# Fitting an antibody Fv to the surface of TusB

The antibody in this example covered a patch of strand, loop and helix on TusB, a sulfurtransferase complex subunit from Gammaproteobacteria. All structures and binding effects described here were predicted by computation, not measured.

Target sequence: MTTLYLLNRRHTAGQLTDLLAAGDTVVLCGDAVQCWQQHWPRQVSVHVLSEDALARNLTAPATQAGIDYPELVQLCGSHARVIAW

Starting Fv: VH: DVQLQESGPSLVKPSQTLSLTCSVTGDSIEKYDWSWIRKFPGNRLEYMGYVDDDGDTFYNPSLKSRISITRDTSKNQYYLDLNSVTTEDTATYYCANLGMTYWGQGTLVTVSA VL: DIVLTQSPATLSVTPGNSVSLSCRASQSVIDYLHWYQQKSHESPRLLIKFAFIRRSGIPSRFSGSGSGTDFTLSINSVETEDFGMYFCQQSSDSPSTFGGGTKLEIK

The two are predicted to dock like this:
């Protein structure tokens, strides 16, 4: 667990994929929650802000990978660094 | 607060259909996806399936075509039907939301001749 | 199906001591591993989701760690209210599956 990436823009998701290492985490926020099902590396965990996913009628990712803001804080605390992408 | 309550028969004969109701209070069932889980004697838990807000379902392959999960948003209820039961279906049945943060109390269903 | 193996089956502990409960997956579940507590005559209670995220209202003496195939639930300074069954559950692959449980009992 080394870096947590906060991704809030859909168009930069593909560029991020080349930077990801095993143990990294991607948290999808805002419109980027729509990237949930794109191809992500196997050893990278991917989560969505549940509030943002639900606002966009993405119930499955909100349930299957969703976290709220307090939970995001806990997840950030378990990583060496956090990068807003 | 969201509360869930299972209801239905406590005894079902083999080959019959086990039918359970989960009554939800404190919030609308439209806000969540809804699951059934069962606990066998010996503390083994099995995830049975869910129904989502679009009415789409997922069922554990171990239950094959025996299982049906449906809902009625006007009654704020969802349902489990399990066909062709055997004594191996004896378990405590729980309703829960898909994220399993809200659970019912559980209801023991015994399948016996 | 992904098999989750919990060990030990039973763990006896004197209150005030710390314990660790193990859950091993038959293949990687990344961090999609969750921990539940079930006391006698109660429904399961979610403690930890996604390996380390403690649910609101769960005491801080509970913590989770691990990723991939090896996961640990830690309880620092066990209290008498903590005894009961503990289950791990994976949501990485369908169908979701549970471990066989660890019984935590007071010694």
């Amino acid at each position: 667990m080394t870096t947590l990436y906060l991704l809030n823009r859909r168009h930069t998701a593909g560029q991020l994929t080349d930077l990801l290492a095993a143990g990294d985490t991607v948290v999808l926020c805002g419109d980027a929650v729509q990237c949930w099902q794109q191809h992500w590396p196997r050893q990278v965990s991917v989560h969505v802000l549940s509030e943002d996913a639900l606002a966009r009628n993405l119930t499955a990712p909100a349930t299957q990978a969703g976290i709220d803001y307090p939970e995001l804080v806990q997840l950030c605390g378990s990583h060496a660094r956090v990068i807003a992408w | 607060d969201v509360q869930l309550q299972e209801s239905g028969p406590s005894l079902v004969k083999p080959s019959q259909t086990l039918s359970l109701t989960c009554s939800v209070t404190g919030d609308s069932i439209e806000k969540y996806d809804w699951s059934w889980i069962r606990k066998f004697p010996g503390n083994r838990l099995e995830y049975m399936g869910y129904v989502d807000d679009d009415g789409d379902t997922f069922y554990n392959p171990s239950l094959k075509s025996r299982i049906s999960i449906t809902r009625d948003t006007s009654k704020n209820q969802y349902y489990l039907d399990l066909n062709s039961v055997t004594t191996e279906d004896t378990a405590t049945y729980y309703c829960a939301n898909l994220g399993m943060t809200y659970w019912g109390q559980g209801t023991l269903v015994t399948v016996s001749a | 199906d992904i098999v989750l193996t919990q060990s030990p089956a039973t763990l006896s502990v004197t209150p005030g001591n710390s314990v660790s409960l193990s859950c091993r997956a038959s293949q990687s579940v990344i961090d999609y591993l969750h921990w539940y507590q079930q006391k006698s005559h109660e429904s399961p209670r979610l403690l930890i989701k996604f390996a380390f995220i403690r649910r609101s209202g769960i005491p801080s003496r509970f913590s989770g760690s691990g990723s991939g195939t090896d996961f640990t639930l830690s309880i620092n300074s066990v209290e008498t209210e903590d005894f009961g069954m503990y289950f791990c559950q994976q949501s990485s692959d369908s169908p979701s599956t549970f471990g066989g449980g660890t019984k935590l009992e007071i010694k």

Residues are numbered sequentially along each chain, not by an antibody scheme. At the start, CDR-L1 lay against the target's strand from S45 to H47, and CDR-L2 reached across the loop at A65 and I67 to the helix bearing E71, Q74 and L75. The heavy chain touched target T59 and T63. Each mutant was compared with its parent, the best design up to that point.

## Mutant 1: light-chain I53W

As a result of light-chain I53W, predicted affinity fell sharply. The CDR-L2 isoleucine had rested against target E71, but with tryptophan the complex could not be modelled reliably. The large indole may not have fitted beside the helix.

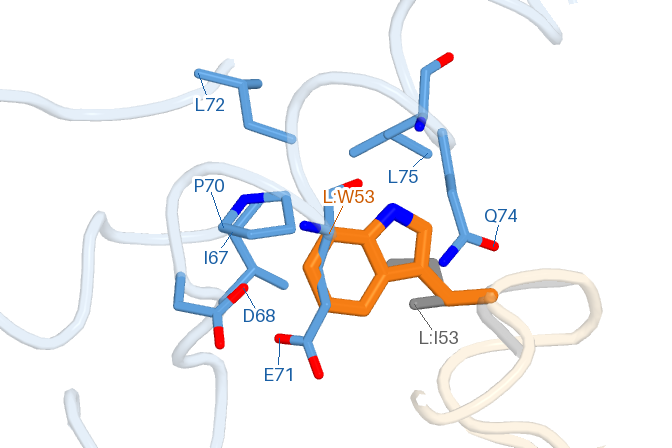
Light-chain I53W is laid onto the parent's pose, with the old side chain gray, the new one orange, and target residues including I67, E71 and L75 blue. Dashes in these pictures mark polar contacts in a single prediction; the text goes by what most predictions agree on, which may be fewer bonds.

## Mutant 2: light-chain I53Y

With light-chain I53Y, the binder was predicted to hold the target far less firmly. Again an aromatic ring replaced the isoleucine beside target E71, and no dependable structure emerged. The site appeared to prefer a compact aliphatic group.

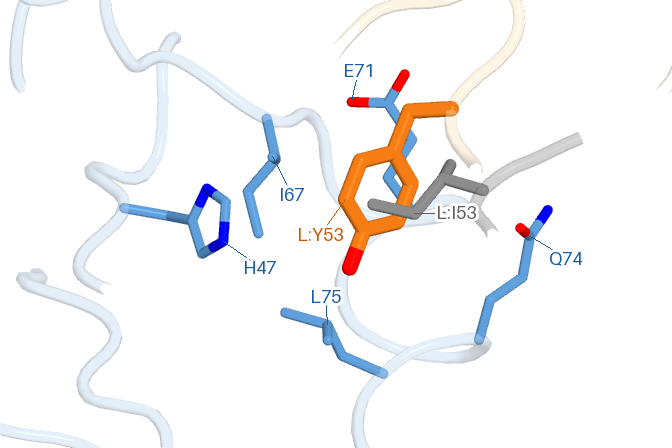
Light-chain I53Y is shown near target I67, E71 and L75.

## Mutant 3: light-chain F52V

According to the prediction, the light-chain F52V mutant bound far better than the parent. In CDR-L2, phenylalanine had touched target L75, whereas valine met both L75 and S78. The smaller, branched side chain probably nestled closer to the helix. This mutant became the parent.

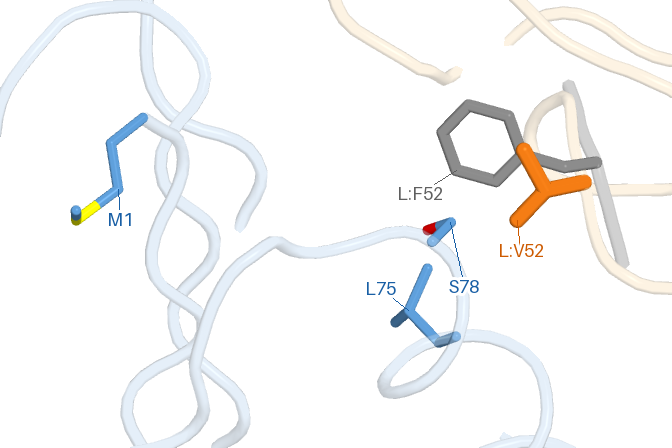
Light-chain F52V is shown with target M1, L75 and S78.

## Mutant 4: heavy-chain D53M and light-chain R54D

Two swaps were made, heavy-chain D53M and light-chain R54D, and predicted binding declined. In CDR-H2, methionine replaced a hydrogen bond to target T59 with simple packing. Light-chain position 54 kept its backbone hydrogen bond to target Q74, while light-chain V52 lost touch with target L75. Either swap could have been responsible, and neither was kept.

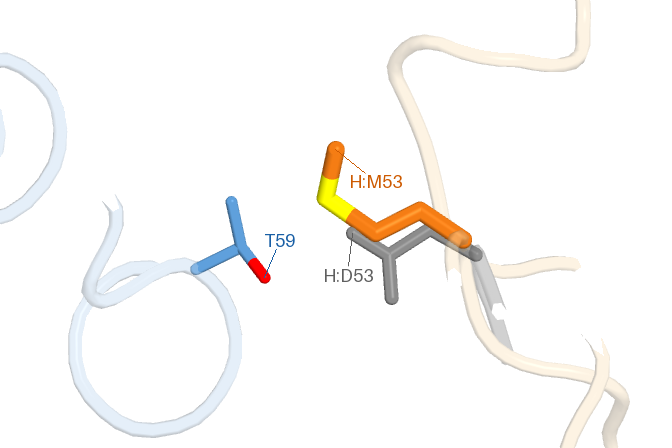
Heavy-chain D53M is shown beside target T59.

## Mutant 5: light-chain D31T and I53S

Following light-chain D31T and I53S, computed affinity dropped steeply. The CDR-L1 aspartate had hydrogen-bonded to target S45 and H47, and the isoleucine had lain against target E71 and L75. The mutant could not be placed with confidence. Losing the carboxylate, the hydrophobic packing or both may have been the cause.

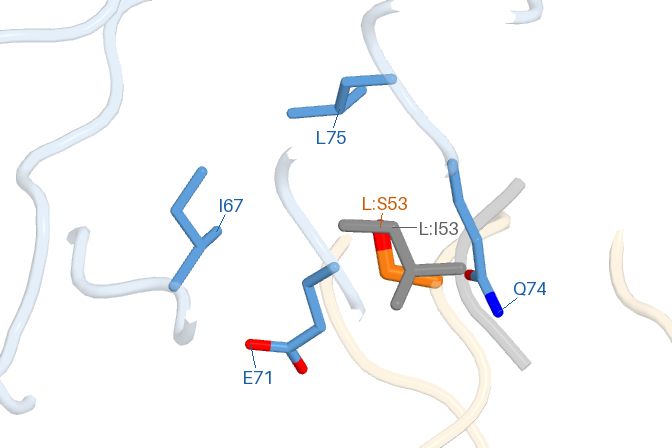
Light-chain I53S is shown near target I67, E71 and L75.

## Mutant 6: light-chain Y32F and F50L

With light-chain Y32F and F50L, the binder's modelled grip was much weaker. The tyrosine had hydrogen-bonded to the backbone of target V46 and leaned on H47, while the phenylalanine had covered target H47, A65 and I67. The new arrangement was too uncertain to interpret, and this mutant alone could not separate the swaps.

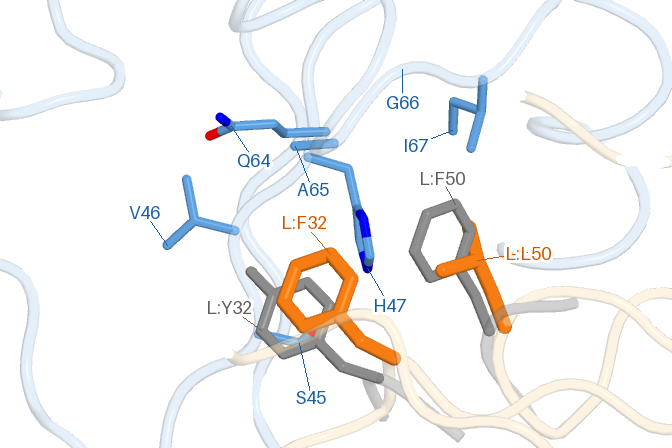
Light-chain Y32F and F50L are shown with target V46, H47, A65 and I67.

## Mutant 7: light-chain R54L

The light-chain R54L mutant was predicted to bind about as well as the parent. This CDR-L2 position bonded to target Q74 through its backbone, which leucine could do as readily as arginine. Light-chain V52 lost its contact with target L75 at no evident cost. The parent was retained.

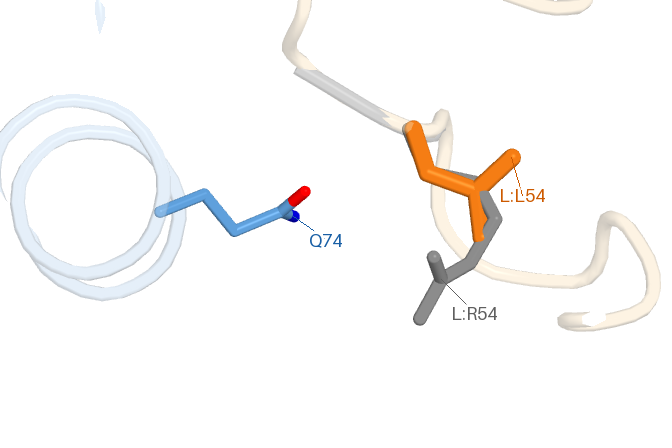
Light-chain R54L is shown beside target Q74.

## Mutant 8: light-chain R54Y

The next swap was light-chain R54Y, and the predicted outcome was a decline. Tyrosine kept the backbone bond to target Q74 and added packing there, but light-chain D31 and V52 no longer packed against target S45 and L75, respectively. The ring may have shifted the binder, although the contacts did not establish a cause.

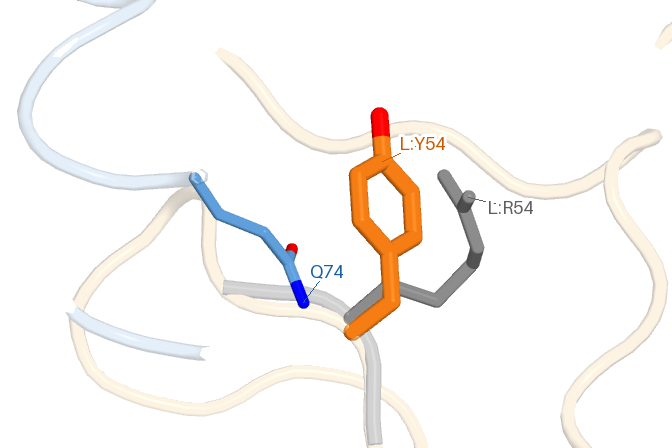
Light-chain R54Y is shown beside target Q74.

## Mutant 9: light-chain Y32H

As a result of light-chain Y32H, expected affinity decreased greatly. Histidine gave up both the bond to the target's V46 backbone and the packing against H47, and only grazed Q64. Light-chain D31 and V52 also lost packing against target S45 and L75. A smaller, more polar ring seemed to fill this CDR-L1 site poorly.

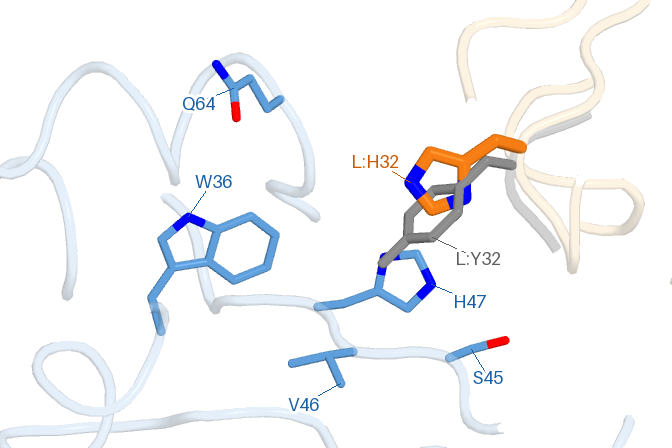
Light-chain Y32H is shown with target V46, H47 and Q64.

## Mutant 10: light-chain F50H

With light-chain F50H, the binder was computed to hold the target much less firmly. Phenylalanine had spanned target H47, A65 and I67, and its replacement yielded no trustworthy complex. Histidine was probably too small or too polar for this largely nonpolar patch.

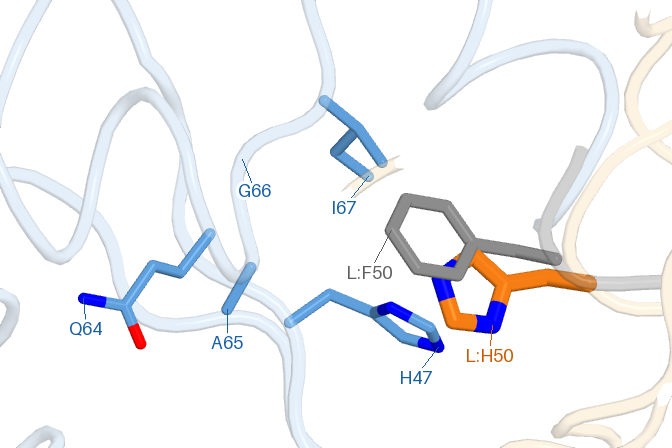
Light-chain F50H is shown with target H47, A65 and I67.

## Mutant 11: light-chain I53R

According to the prediction, the light-chain I53R mutant bound far worse than the parent. Isoleucine had packed against target E71 and L75, whereas arginine left the binder's position uncertain. A positive charge might seem to suit that glutamate, but light-chain K49 had formed a salt bridge with it in the starting design. Compact hydrophobic shape apparently mattered more.

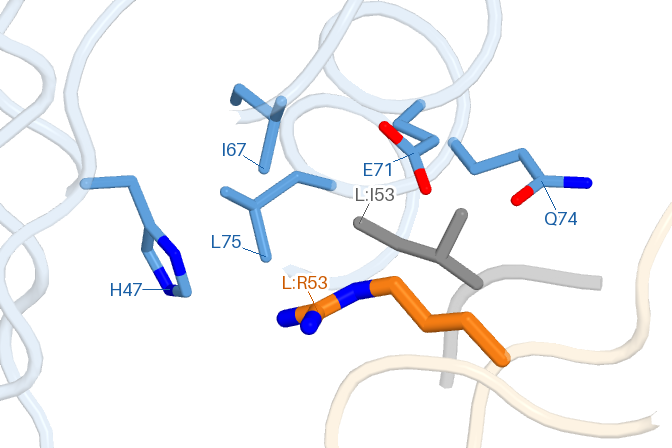
Light-chain I53R is shown near target I67, E71 and L75.

## Mutant 12: light-chain Y32F

Light-chain Y32F was made on its own, and predicted binding improved. Without the hydroxyl, the bond to the target's V46 backbone disappeared, but the ring stayed on H47 and also reached A65. The added nonpolar contact may have offset both that bond and the lost packing of light-chain D31 against target S45. This mutant became the parent, and it cast suspicion on F50L in mutant 6.

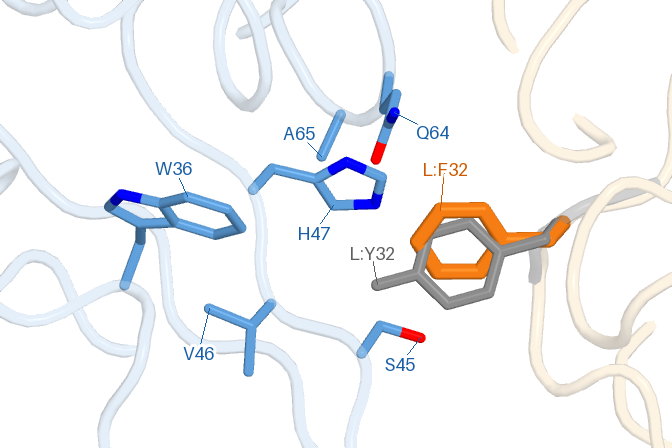
Light-chain Y32F is shown with target V46, H47 and A65.

## Mutant 13: light-chain R54K

After light-chain R54K, predicted affinity held roughly steady. Lysine preserved the positive charge and the backbone bond to target Q74, so the interface had little reason to change. The swap was not carried forward.

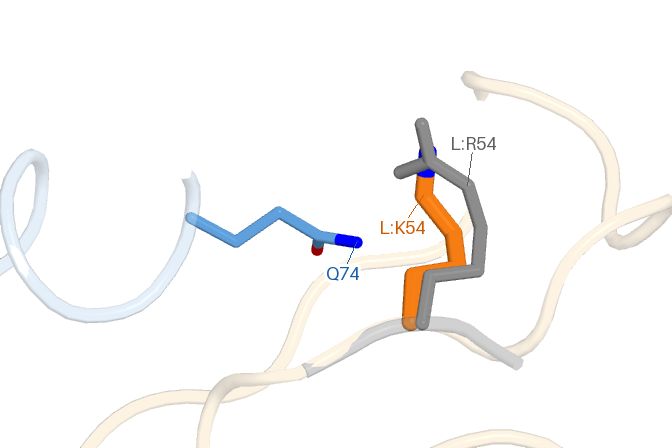
Light-chain R54K is shown beside target Q74.

## Mutant 14: light-chain I30S and F32Y

With light-chain I30S and F32Y, the binder was predicted to hold the target more firmly. Isoleucine had touched target V44 and S45, while serine touched only S45. The restored tyrosine regained its bond to the target's V46 backbone and stayed on H47, but left A65. Nearby, the backbones of light-chain S28 and D31 gained hydrogen bonds to target R42 and S45, respectively, and D31 packed against S45 again.

The smaller serine may have let CDR-L1 settle against the strand, although it was never tested alone. Both swaps passed into the new parent.

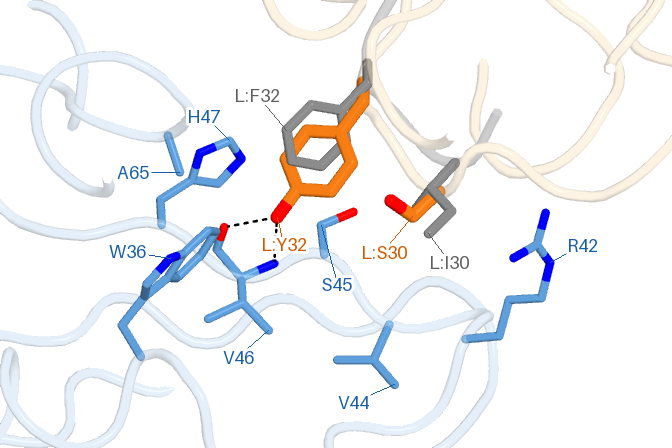
Light-chain I30S and F32Y are shown with target R42, V44, S45, V46 and H47.

## Mutant 15: light-chain F50L

The light-chain F50L mutant was predicted to bind far worse than the parent. Leucine still met target H47 but no longer reached A65 or I67, and heavy-chain L98 parted from target T63. Together with mutant 10, this suggested that the patch needed a side chain both broad and nonpolar.

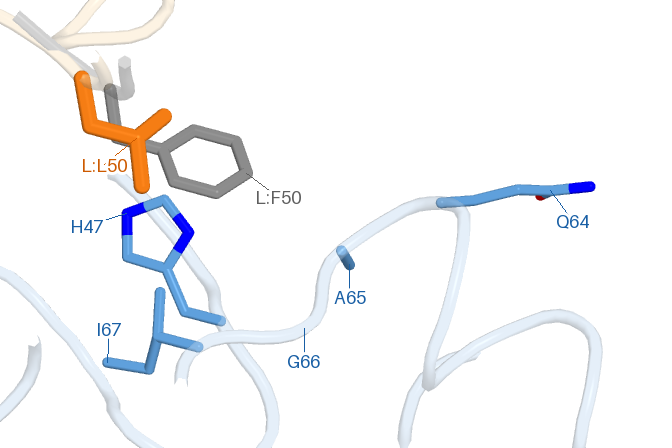
Light-chain F50L is shown with target H47, A65 and I67.

## Mutant 16: heavy-chain L98K and light-chain D31S

Heavy-chain L98K and light-chain D31S were introduced together, and the computed outcome was a large decline. In CDR-H3, leucine had rested on target T63, whereas lysine merely brushed Q64. Serine hydrogen-bonded to target S45 but lacked the aspartate's contacts with H47, from which light-chain Y32 also withdrew. New bonds from light-chain S30 to the target backbone at R42 and V44 evidently did not compensate. The loss could not be assigned to either swap, and the parent stood.

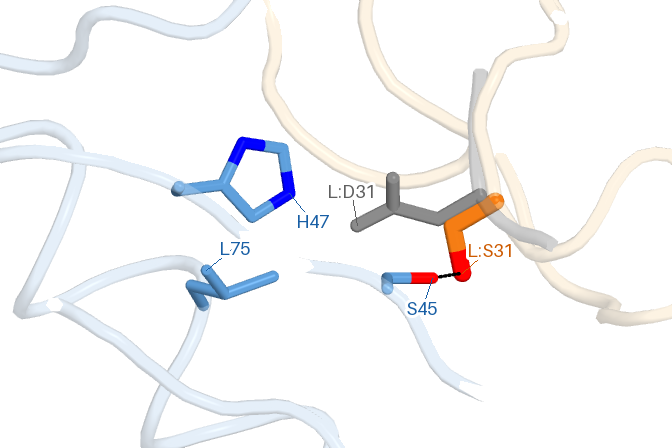
Light-chain D31S is shown with target S45, H47 and L75.

## What the target favored

The best design was mutant 14, which was predicted to bind far better than the starting Fv and had a confidently modelled interface. It differed from the start only by light-chain I30S and F52V, since position 32 had returned to tyrosine.

Final Fv: VH: DVQLQESGPSLVKPSQTLSLTCSVTGDSIEKYDWSWIRKFPGNRLEYMGYVDDDGDTFYNPSLKSRISITRDTSKNQYYLDLNSVTTEDTATYYCANLGMTYWGQGTLVTVSA VL: DIVLTQSPATLSVTPGNSVSLSCRASQSVSDYLHWYQQKSHESPRLLIKFAVIRRSGIPSRFSGSGSGTDFTLSINSVETEDFGMYFCQQSSDSPSTFGGGTKLEIK

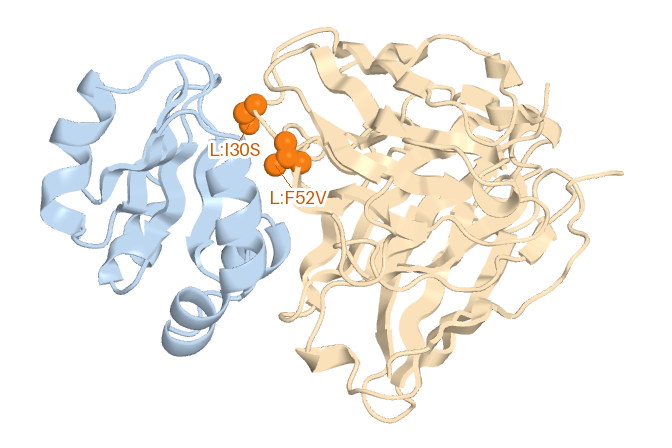
The whole final complex is shown with the target pale blue, the binder pale orange, and the side chains changed by light-chain I30S and F52V as orange spheres.

The predictions favored an interface carried mainly by the light chain. In CDR-L2, they preferred phenylalanine at 50 over target H47, A65 and I67, a small valine at 52 against target L75 and S78, and isoleucine at 53 beside target E71. Light-chain position 54 bonded through its backbone and accepted arginine, lysine or leucine.

In CDR-L1, the favored combination was a small serine at 30, a hydrogen-bonding aspartate at 31 and a six-membered aromatic ring at 32. Target R42 took hydrogen bonds from light-chain Q27 and S28 and formed a salt bridge with light-chain D93. Heavy-chain D53 supplied a polar partner for target T59, and heavy-chain L98 a nonpolar one for T63, although these two and light-chain D31 were changed only in paired swaps.

The light-chain choices to avoid, by these predictions, were histidine at 32, histidine or leucine at 50, bulky aromatics or arginine at 53, and tyrosine at 54.